# Fitting an antibody to a helix-turn-helix protein

A protein surface that mixes charged groups, exposed backbone and hydrocarbon poses a matching problem: a partner must cover the nonpolar parts without stranding the polar ones. Here the surface belongs to a Cro/C1-type helix-turn-helix DNA-binding protein from Flavobacterium, and the partner is an antibody Fv. All structures and outcomes are model predictions, untested by experiment.

Target sequence: MLVNKYVCNFIAKKWIINRLDSNGKVVTMRQYAKDCNLATSTITKILTPDGYNIPLTTINNICQKEKTPLSQFFTAFEKEYGISIIDEFLKKKK

Starting antibody: VH: EVQLVQSGAEVKKPGESLRISCKGSGYPFLYYYISWVRQMPGKGLEWMGRIDPYFGIINYSPSFQGHVTLSADKSISTAYLQWSSLKASDTAIYYCARGSLREGSALDSWGQGTLVTVSS VL: DIQMTQSPSSLSASVGDRVTITCRASQSDNLAPNWYQQKPGKAPKLLIYATNNLQSGVPSRFSGRLSGTDFTLTISSLQPEDFATYYCQQLYNGRSTFGQGTKVEIK

This is the structural model for those sequences.
């Protein structure tokens, strides 16, 4: 579940936590879920520190809302978390 | 106003432990990384590592991994840099700075620096 | 890890001169460096983030540009207050690296 944790954390930090609308008001989890065509419970799971087994279709819905191609999303994700994933993977193989 | 206030100067001997602090105010502390940057006398900037106080994720520079520990106490909006055993080569100014994923992790606000002197 | 090689290490210029500082990355992918100014005895200050975006309060004479693996910081008309050391910085794989610094001295 290591990659799922970091993907969820990345989505949360990039687009959800303390997200402000054009009026400077915080976008609620319910509103963000609605904007992404997702259940509010899905946003709650993304915000959990350990994340969850996030489906690729859920990632795609969020990326569509954020006008971000999947390739660009994963490139940015690796820029921020690539070493963290490698380190955790190596620990588990030992 | 965004402020990062660091603990005061330290004079230590080799082998001693030390923890220095960086208290953030005027912004939502949990939503920013805190990076630590070393500057040795007359030298350039060296990135030591960062901590995400929300998720607890820590990334170390290879040069500092195993030598220093980063931590945070989110209840008081404070990040820490810690040595278990100082070396004379640890003599430097240490800065904390905040960064955000949304701005390419640029370090947009800096503490005033903490001078650490390690001598026998 | 990515290495950032900054040049020149120092330069001297007159007020009004156009000054260019170059930072070369060891890898060509995902480059968007940040630029910092540091005056003696002071903490560094962010000038430019993500290649070419001016930080709030930074004069428009500062600009950033990317060409391949070369990032440049340009000061179009050097002012007396621009006497400082400049650093590039790049994030790669969750780790950040600073260039060695460029000291700008005014003749």
């Amino acid at each position: 579940m290591l990659v799922n944790k970091y993907v969820c954390n990345f989505i949360a930090k990039k687009w959800i936590i303390n997200r402000l609308d054009s009026n400077g008001k915080v976008v609620t989890m319910r509103q963000y879920a609605k904007d992404c065509n997702l259940a509010t419970s899905t946003i709650t799971k993304i915000l959990t520190p350990d994340g969850y087994n996030i489906p690729l279709t859920t990632i795609n819905n969020i990326c569509q809302k954020e006008k971000t191609p999947l390739s660009q999303f994963f490139t940015a994700f690796e820029k921020e978390y690539g070493i963290s994933i490698i380190d955790e993977f190596l620990k588990k193989k030992k | 106003e965004v402020q990062l206030v660091q603990s005061g100067a330290e004079v230590k001997k080799p082998g001693e432990s030390l923890r220095i602090s960086c208290k953030g105010s005027g912004y939502p502390f949990l939503y920013y990384y805190i990076s630590w940057v070393r500057q040795m006398p007359g030298k350039g900037l060296e990135w030591m590592g960062r901590i995400d106080p929300y998720f607890g994720i820590i990334n170390y520079s290879p040069s500092f991994q195993g030598h220093v520990t980063l931590s945070a106490d989110k209840s008081i909006s404070t990040a820490y840099l810690q040595w278990s055993s100082l070396k004379a080569s640890d003599t430097a100014i240490y800065y904390c700075a905040r960064g955000s994923l949304r701005e390419g992790s640029a370090l947009d606000s800096w503490g005033q620096g903490t001078l650490v002197t390690v001598s026998s | 890890d990515i290495q950032m090689t900054q040049s020149p290490s120092s330069l001297s210029a007159s007020v009004g001169d156009r000054v260019t500082i170059t930072c070369r990355a060891s890898q060509s992918d995902n480059l968007a460096p940040n630029w910092y100014q540091q005056k003696p005895g002071k903490a560094p200050k962010l000038l430019i983030y993500a290649t070419n975006n001016l930080q709030s309060g930074v004069p428009s004479r500062f600009s950033g540009r990317l060409s391949g693996t070369d990032f440049t910081l340009t000061i179009s008309s050097l002012q007396p207050e621009d006497f400082a050391t400049y650093y590039c910085q790049q994030l790669y794989n969750g780790r950040s690296t600073f260039g060695q610094g460029t000291k700008v001295e005014i003749k």

Antibody residues are marked heavy or light and numbered sequentially along each chain. Each variant is built on the template, the best design so far.

## Heavy Trp31 and Val101

Versus the template, the variant with tryptophan in place of heavy Tyr31 and valine in place of heavy Leu101 is probably an equally good binder. The tryptophan packs against target Ala12, Lys13 and Ile17, but the position loses its backbone hydrogen bond to Lys13 and its contact with Asn18. Valine keeps leucine's target partners, Phe10, Lys13 and Glu80, and adds Lys14. Neither mutation is kept.

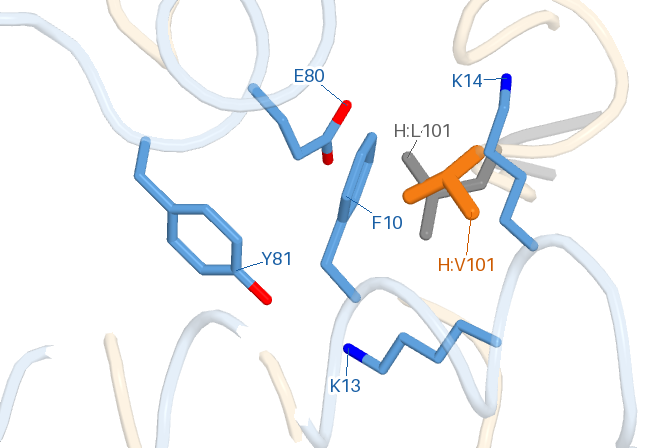
Valine (orange) in place of heavy Leu101 (gray), with target Phe10, Lys13, Lys14 and Glu80 (blue). Only one of the repeated predictions is pictured each time, with dashes for its possible hydrogen bonds; only those that persist from model to model count as bonds in the text.

## Light Tyr31

With tyrosine in place of light Leu31, the antibody is predicted to bind about the same. Leucine has no lasting contact, whereas tyrosine reaches target Lys79. Touching a flexible lysine may be worth little, and leucine stays.

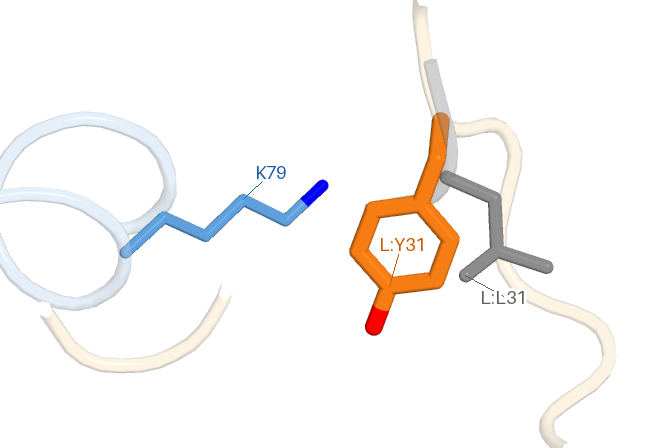
Tyrosine in place of light Leu31, with target Lys79.

## Heavy Trp31 and Arg54

Putting tryptophan in place of heavy Tyr31 and arginine in place of heavy Tyr54 seems to do nothing for predicted binding. Tryptophan again trades a backbone hydrogen bond for packing, now extending to target Leu47. Where heavy Tyr54 only grazes Leu47, arginine hydrogen-bonds to the target backbone at Leu47 and Thr48. The gains may merely offset the losses, and the template stands.

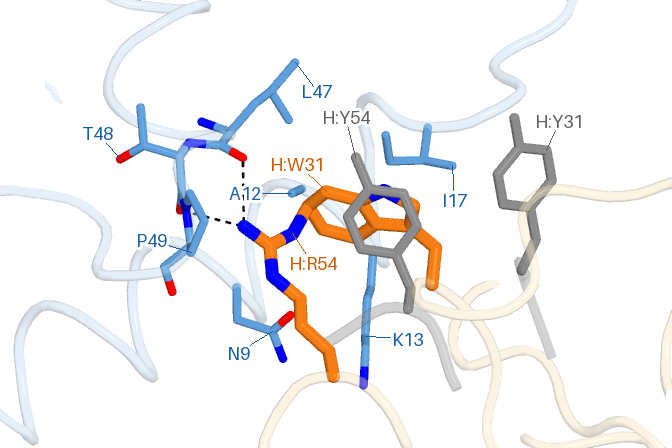
Tryptophan and arginine in place of heavy Tyr31 and Tyr54, with target Lys13, Ile17, Leu47 and Thr48.

## Heavy Trp31 and Ile55

Evaluated together, tryptophan in place of heavy Tyr31 and isoleucine in place of heavy Phe55 help predicted binding. Phenylalanine lies against target Asn9, Ala12 and Pro49. Isoleucine leaves Ala12, adds Lys5 and Tyr6, and makes a backbone hydrogen bond to Lys5. Tryptophan covers target Ala12, Lys13, Ile17 and Leu47.

The new side chains may divide this patch more effectively, although neither is tested alone. Both enter the template.

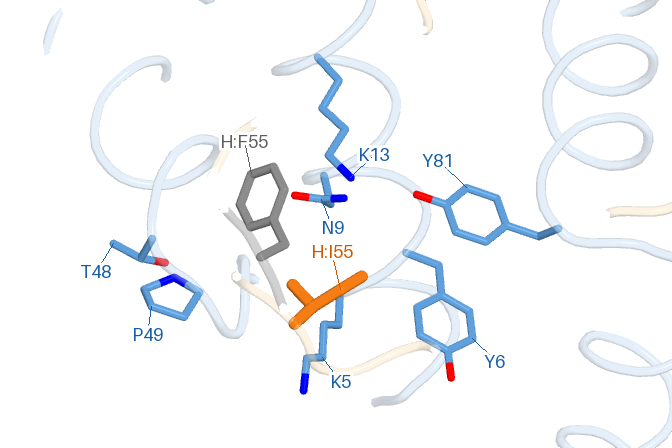
Isoleucine in place of heavy Phe55, with target Lys5, Tyr6, Asn9 and Pro49.

## Heavy Ser31 and Gln55

For serine in place of heavy Trp31 and glutamine in place of heavy Ile55, the computed verdict is a greatly impaired binder. No reliable complex emerges, so the new contacts are unknown. Polar replacements plausibly forfeit the packing around target Ile17 and Pro49, and the pair is discarded.

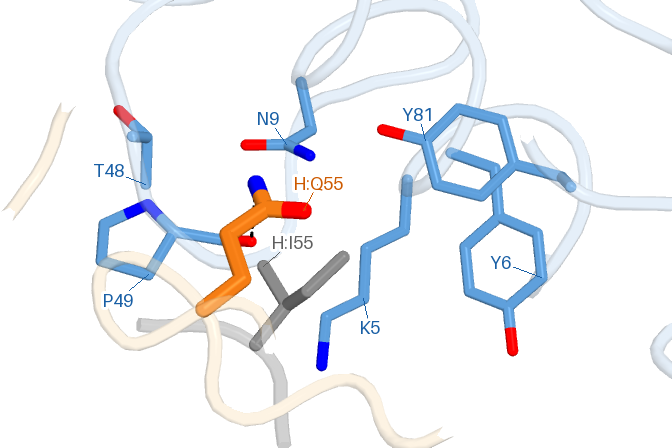
Glutamine in place of heavy Ile55, with target Lys5, Tyr6, Asn9 and Pro49.

## Heavy Glu52 and Phe101

Glutamate in place of heavy Asp52, with phenylalanine in place of heavy Leu101, is worth a look because it impairs predicted binding. Glutamate preserves the salt bridge to target Lys13 but loses aspartate's hydrogen bond to Asn9. Phenylalanine retains leucine's contacts and adds target Lys14. Both larger residues touch Lys13 and may crowd it, but their effects cannot be separated. The template is unchanged.

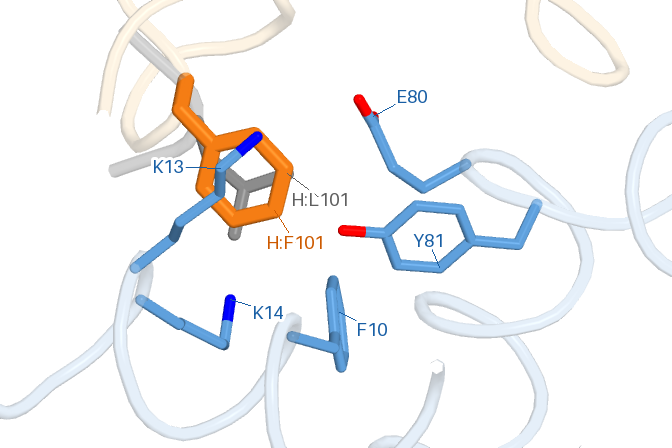
Phenylalanine in place of heavy Leu101, with target Phe10, Lys13, Lys14 and Glu80.

## Heavy Trp33

Versus the template, the variant with tryptophan in place of heavy Tyr33 is predicted to be the stronger binder. Tyrosine only skims target Lys13, Glu80 and Tyr81, whereas tryptophan settles against Tyr81. The broader ring apparently outweighs the loss of the heavy Ile55 hydrogen bond to target Lys5 and the light Asn30 contact with target Lys79. The mutation is carried forward.

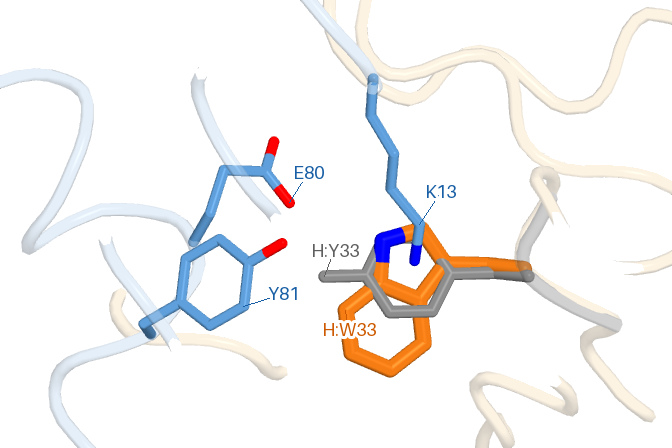
Tryptophan in place of heavy Tyr33, with target Lys13, Glu80 and Tyr81.

## Light Phe30

With phenylalanine in place of light Asn30, the antibody is expected to bind much as before. Asparagine brushes target Thr75 and Lys79, while the ring rests on Thr75. A small, partly polar threonine may offer little to bury, and asparagine is retained.

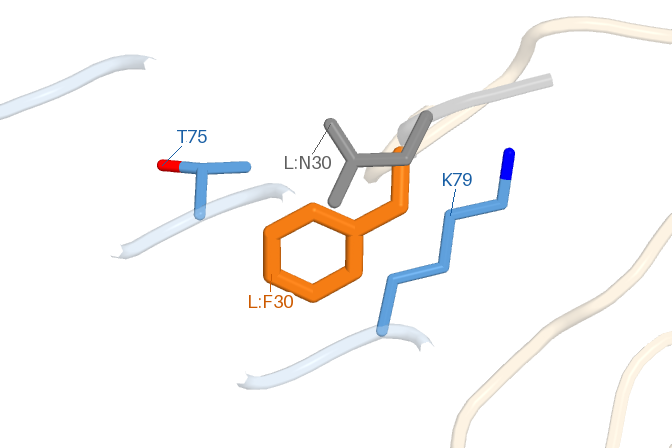
Phenylalanine in place of light Asn30, with target Thr75 and Lys79.

## Heavy Ile31 and Ser32

Putting isoleucine in place of heavy Trp31 and serine in place of heavy Tyr32 seems to leave modelled binding unchanged. Isoleucine keeps only target Ile17 from tryptophan's patch, and serine gives up the hydrogen bond to target Asn18. Neighboring contacts shift, but do not clearly explain why these losses are tolerated. Neither mutation is adopted.

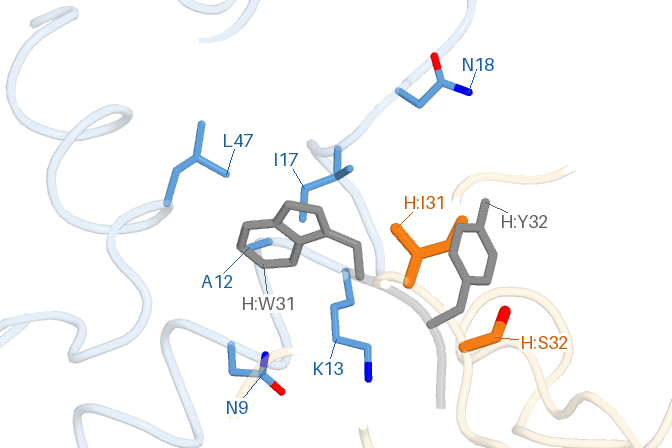
Isoleucine and serine in place of heavy Trp31 and Tyr32, with target Ala12, Lys13, Ile17 and Asn18.

## Heavy Ala52 and Ser54

Evaluated together, alanine in place of heavy Asp52 and serine in place of heavy Tyr54 hurt predicted binding severely. The antibody cannot be placed with confidence. Alanine cannot form the salt bridge to target Lys13, and serine is probably too short to reproduce tyrosine's hydrogen bond to the target Leu47 backbone or its packing against Thr48 and Pro49. Either loss could contribute, and the template stands.

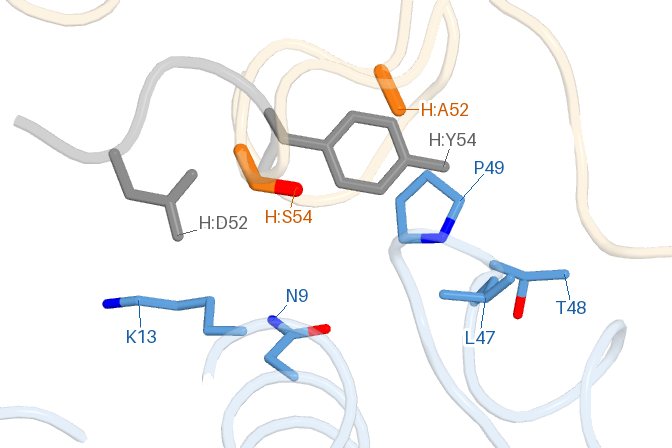
Alanine and serine in place of heavy Asp52 and Tyr54, with target Asn9, Lys13, Leu47 and Pro49.

## Heavy Pro52 and Lys59

For proline in place of heavy Asp52 and lysine in place of heavy Asn59, the predicted verdict is a far weaker binder. Its position on the target is uncertain. In the template, aspartate pairs with target Lys13 and asparagine hydrogen-bonds to target Ser84. Proline removes the acid and may distort the loop, while lysine adds positive charge near a lysine-rich site. Both are dropped.

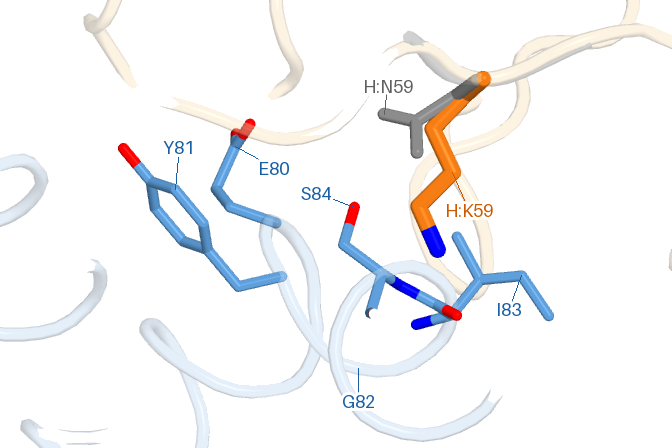
Lysine in place of heavy Asn59, laid onto the template's pose, with target Tyr81, Ile83 and Ser84.

## Heavy Val33

Valine in place of heavy Trp33 deserves attention because it impairs modelled binding. Valine makes no steady contact, so the packing against target Tyr81 disappears, and heavy Ile55 also leaves target Pro49. Since tryptophan outperforms both tyrosine and valine, this position appears to reward a broad side chain. Tryptophan stays.

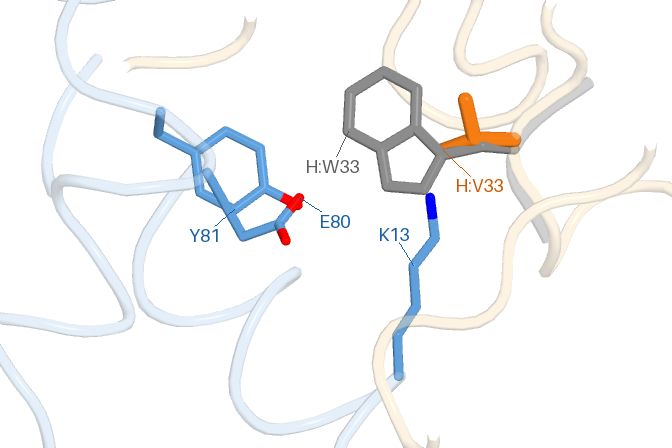
Valine in place of heavy Trp33, with target Lys13, Glu80 and Tyr81.

## Heavy Met54 and Gln102

Versus the template, methionine in place of heavy Tyr54 with glutamine in place of heavy Arg102 is predicted to give an equally good binder. Of tyrosine's contacts, methionine keeps only target Pro49. Glutamine leans on target Lys14, giving up arginine's hydrogen bonds to the backbone of Lys13, Lys14, Ile17 and Asn18. Those bonds may yield little net benefit, since water can also satisfy exposed backbone. The template is unchanged.

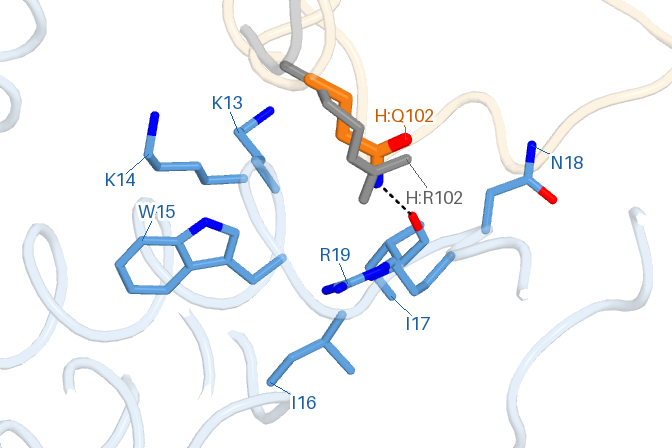
Glutamine in place of heavy Arg102, with target Lys13, Lys14, Ile17 and Asn18.

## Heavy Arg54 and Ala102

With arginine in place of heavy Tyr54 and alanine in place of heavy Arg102, the antibody is expected to bind better. The new arginine loses tyrosine's packing but keeps a hydrogen bond to the target Leu47 backbone and adds one to Asn9. Alanine scarcely reaches target Lys13 and Lys14. Meanwhile, heavy Leu101 shifts from target Phe10 toward Ile17 and Asn18, and heavy Ile55 regains its bond to target Lys5.

Removing a positive charge beside the target lysines may help, as may the repacking. Neither mutation earns sole credit, and the earlier variant containing heavy Arg54 shows no gain. The pair enters the template.

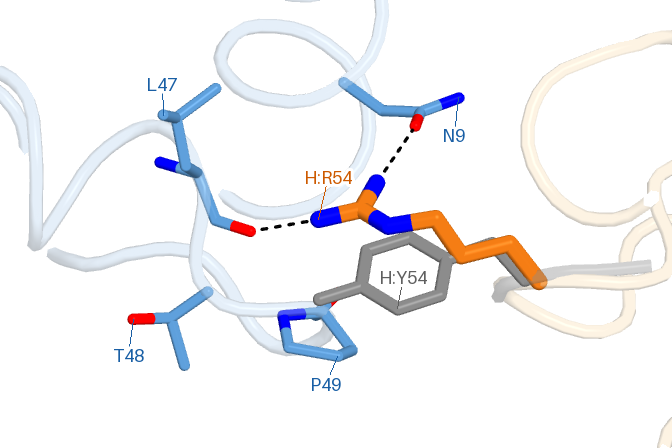
Arginine in place of heavy Tyr54, with target Asn9, Leu47, Thr48 and Pro49.

## Heavy Met52 and light His94

Putting methionine in place of heavy Asp52 and histidine in place of light Gly94 seems to hurt predicted binding badly. No dependable binding geometry results. Methionine lacks the carboxylate that engages target Asn9 and Lys13, and histidine may disturb glycine's backbone-to-backbone hydrogen bond with target Lys79. The damage cannot be apportioned, and neither is kept.

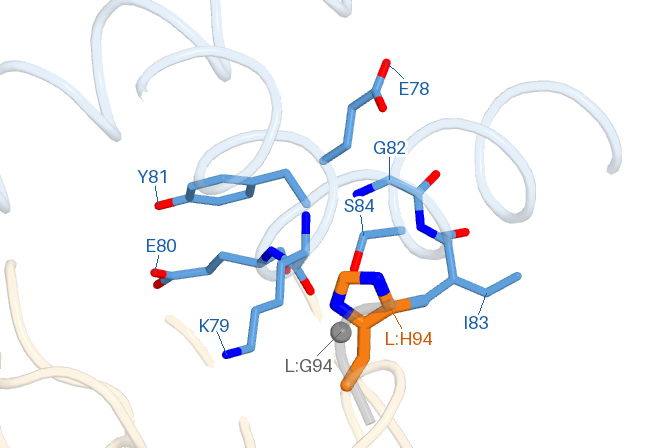
Histidine in place of light Gly94, with target Glu78, Lys79, Glu80 and Ile83.

## What the target asks of a binder

The best design carries heavy Trp31, Trp33, Arg54, Ile55 and Ala102. It is predicted to bind far better than the starting antibody, with moderate confidence in the modelled interface.

Final sequence: VH: EVQLVQSGAEVKKPGESLRISCKGSGYPFLWYWISWVRQMPGKGLEWMGRIDPRIGIINYSPSFQGHVTLSADKSISTAYLQWSSLKASDTAIYYCARGSLAEGSALDSWGQGTLVTVSS VL: DIQMTQSPSSLSASVGDRVTITCRASQSDNLAPNWYQQKPGKAPKLLIYATNNLQSGVPSRFSGRLSGTDFTLTISSLQPEDFATYYCQQLYNGRSTFGQGTKVEIK

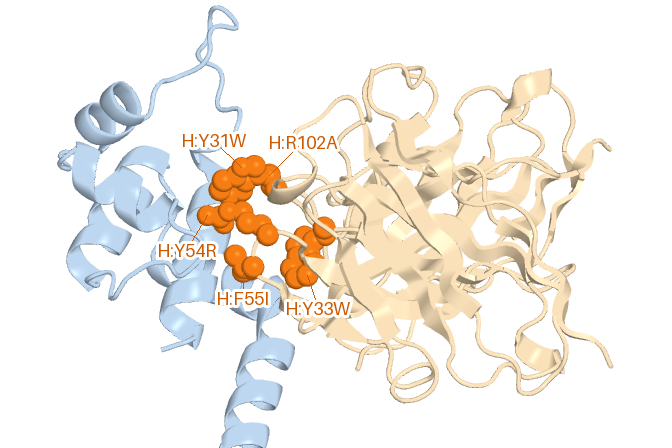
The final complex, with the target pale blue, the antibody pale orange and the mutated side chains as orange spheres.

The predictions favor a broad aromatic ring at heavy 33, against target Tyr81; this is the only gain traced to a single mutation. They also favor aspartate at heavy 52, a short acid that meets target Lys13 and Asn9. Every variant replacing it fares worse, even with glutamate, although each carries a second mutation.

Other preferences come in pairs. Tryptophan at heavy 31 with isoleucine at heavy 55 covers the target from Ile17 to Pro49, though isoleucine at heavy 31 is also tolerated. A long hydrogen-bond donor at heavy 54 is favored alongside a small residue at heavy 102. The modelled interface also retains the salt bridge from heavy Arg50 to target Glu80, and backbone bonds from light Asn93 and Gly94 to target Lys79.

The predictions argue against replacing heavy Asp52, shrinking heavy Trp33, or making heavy 31 and 55 polar together. Aromatic rings at light 30 or 31 add contact without any predicted gain.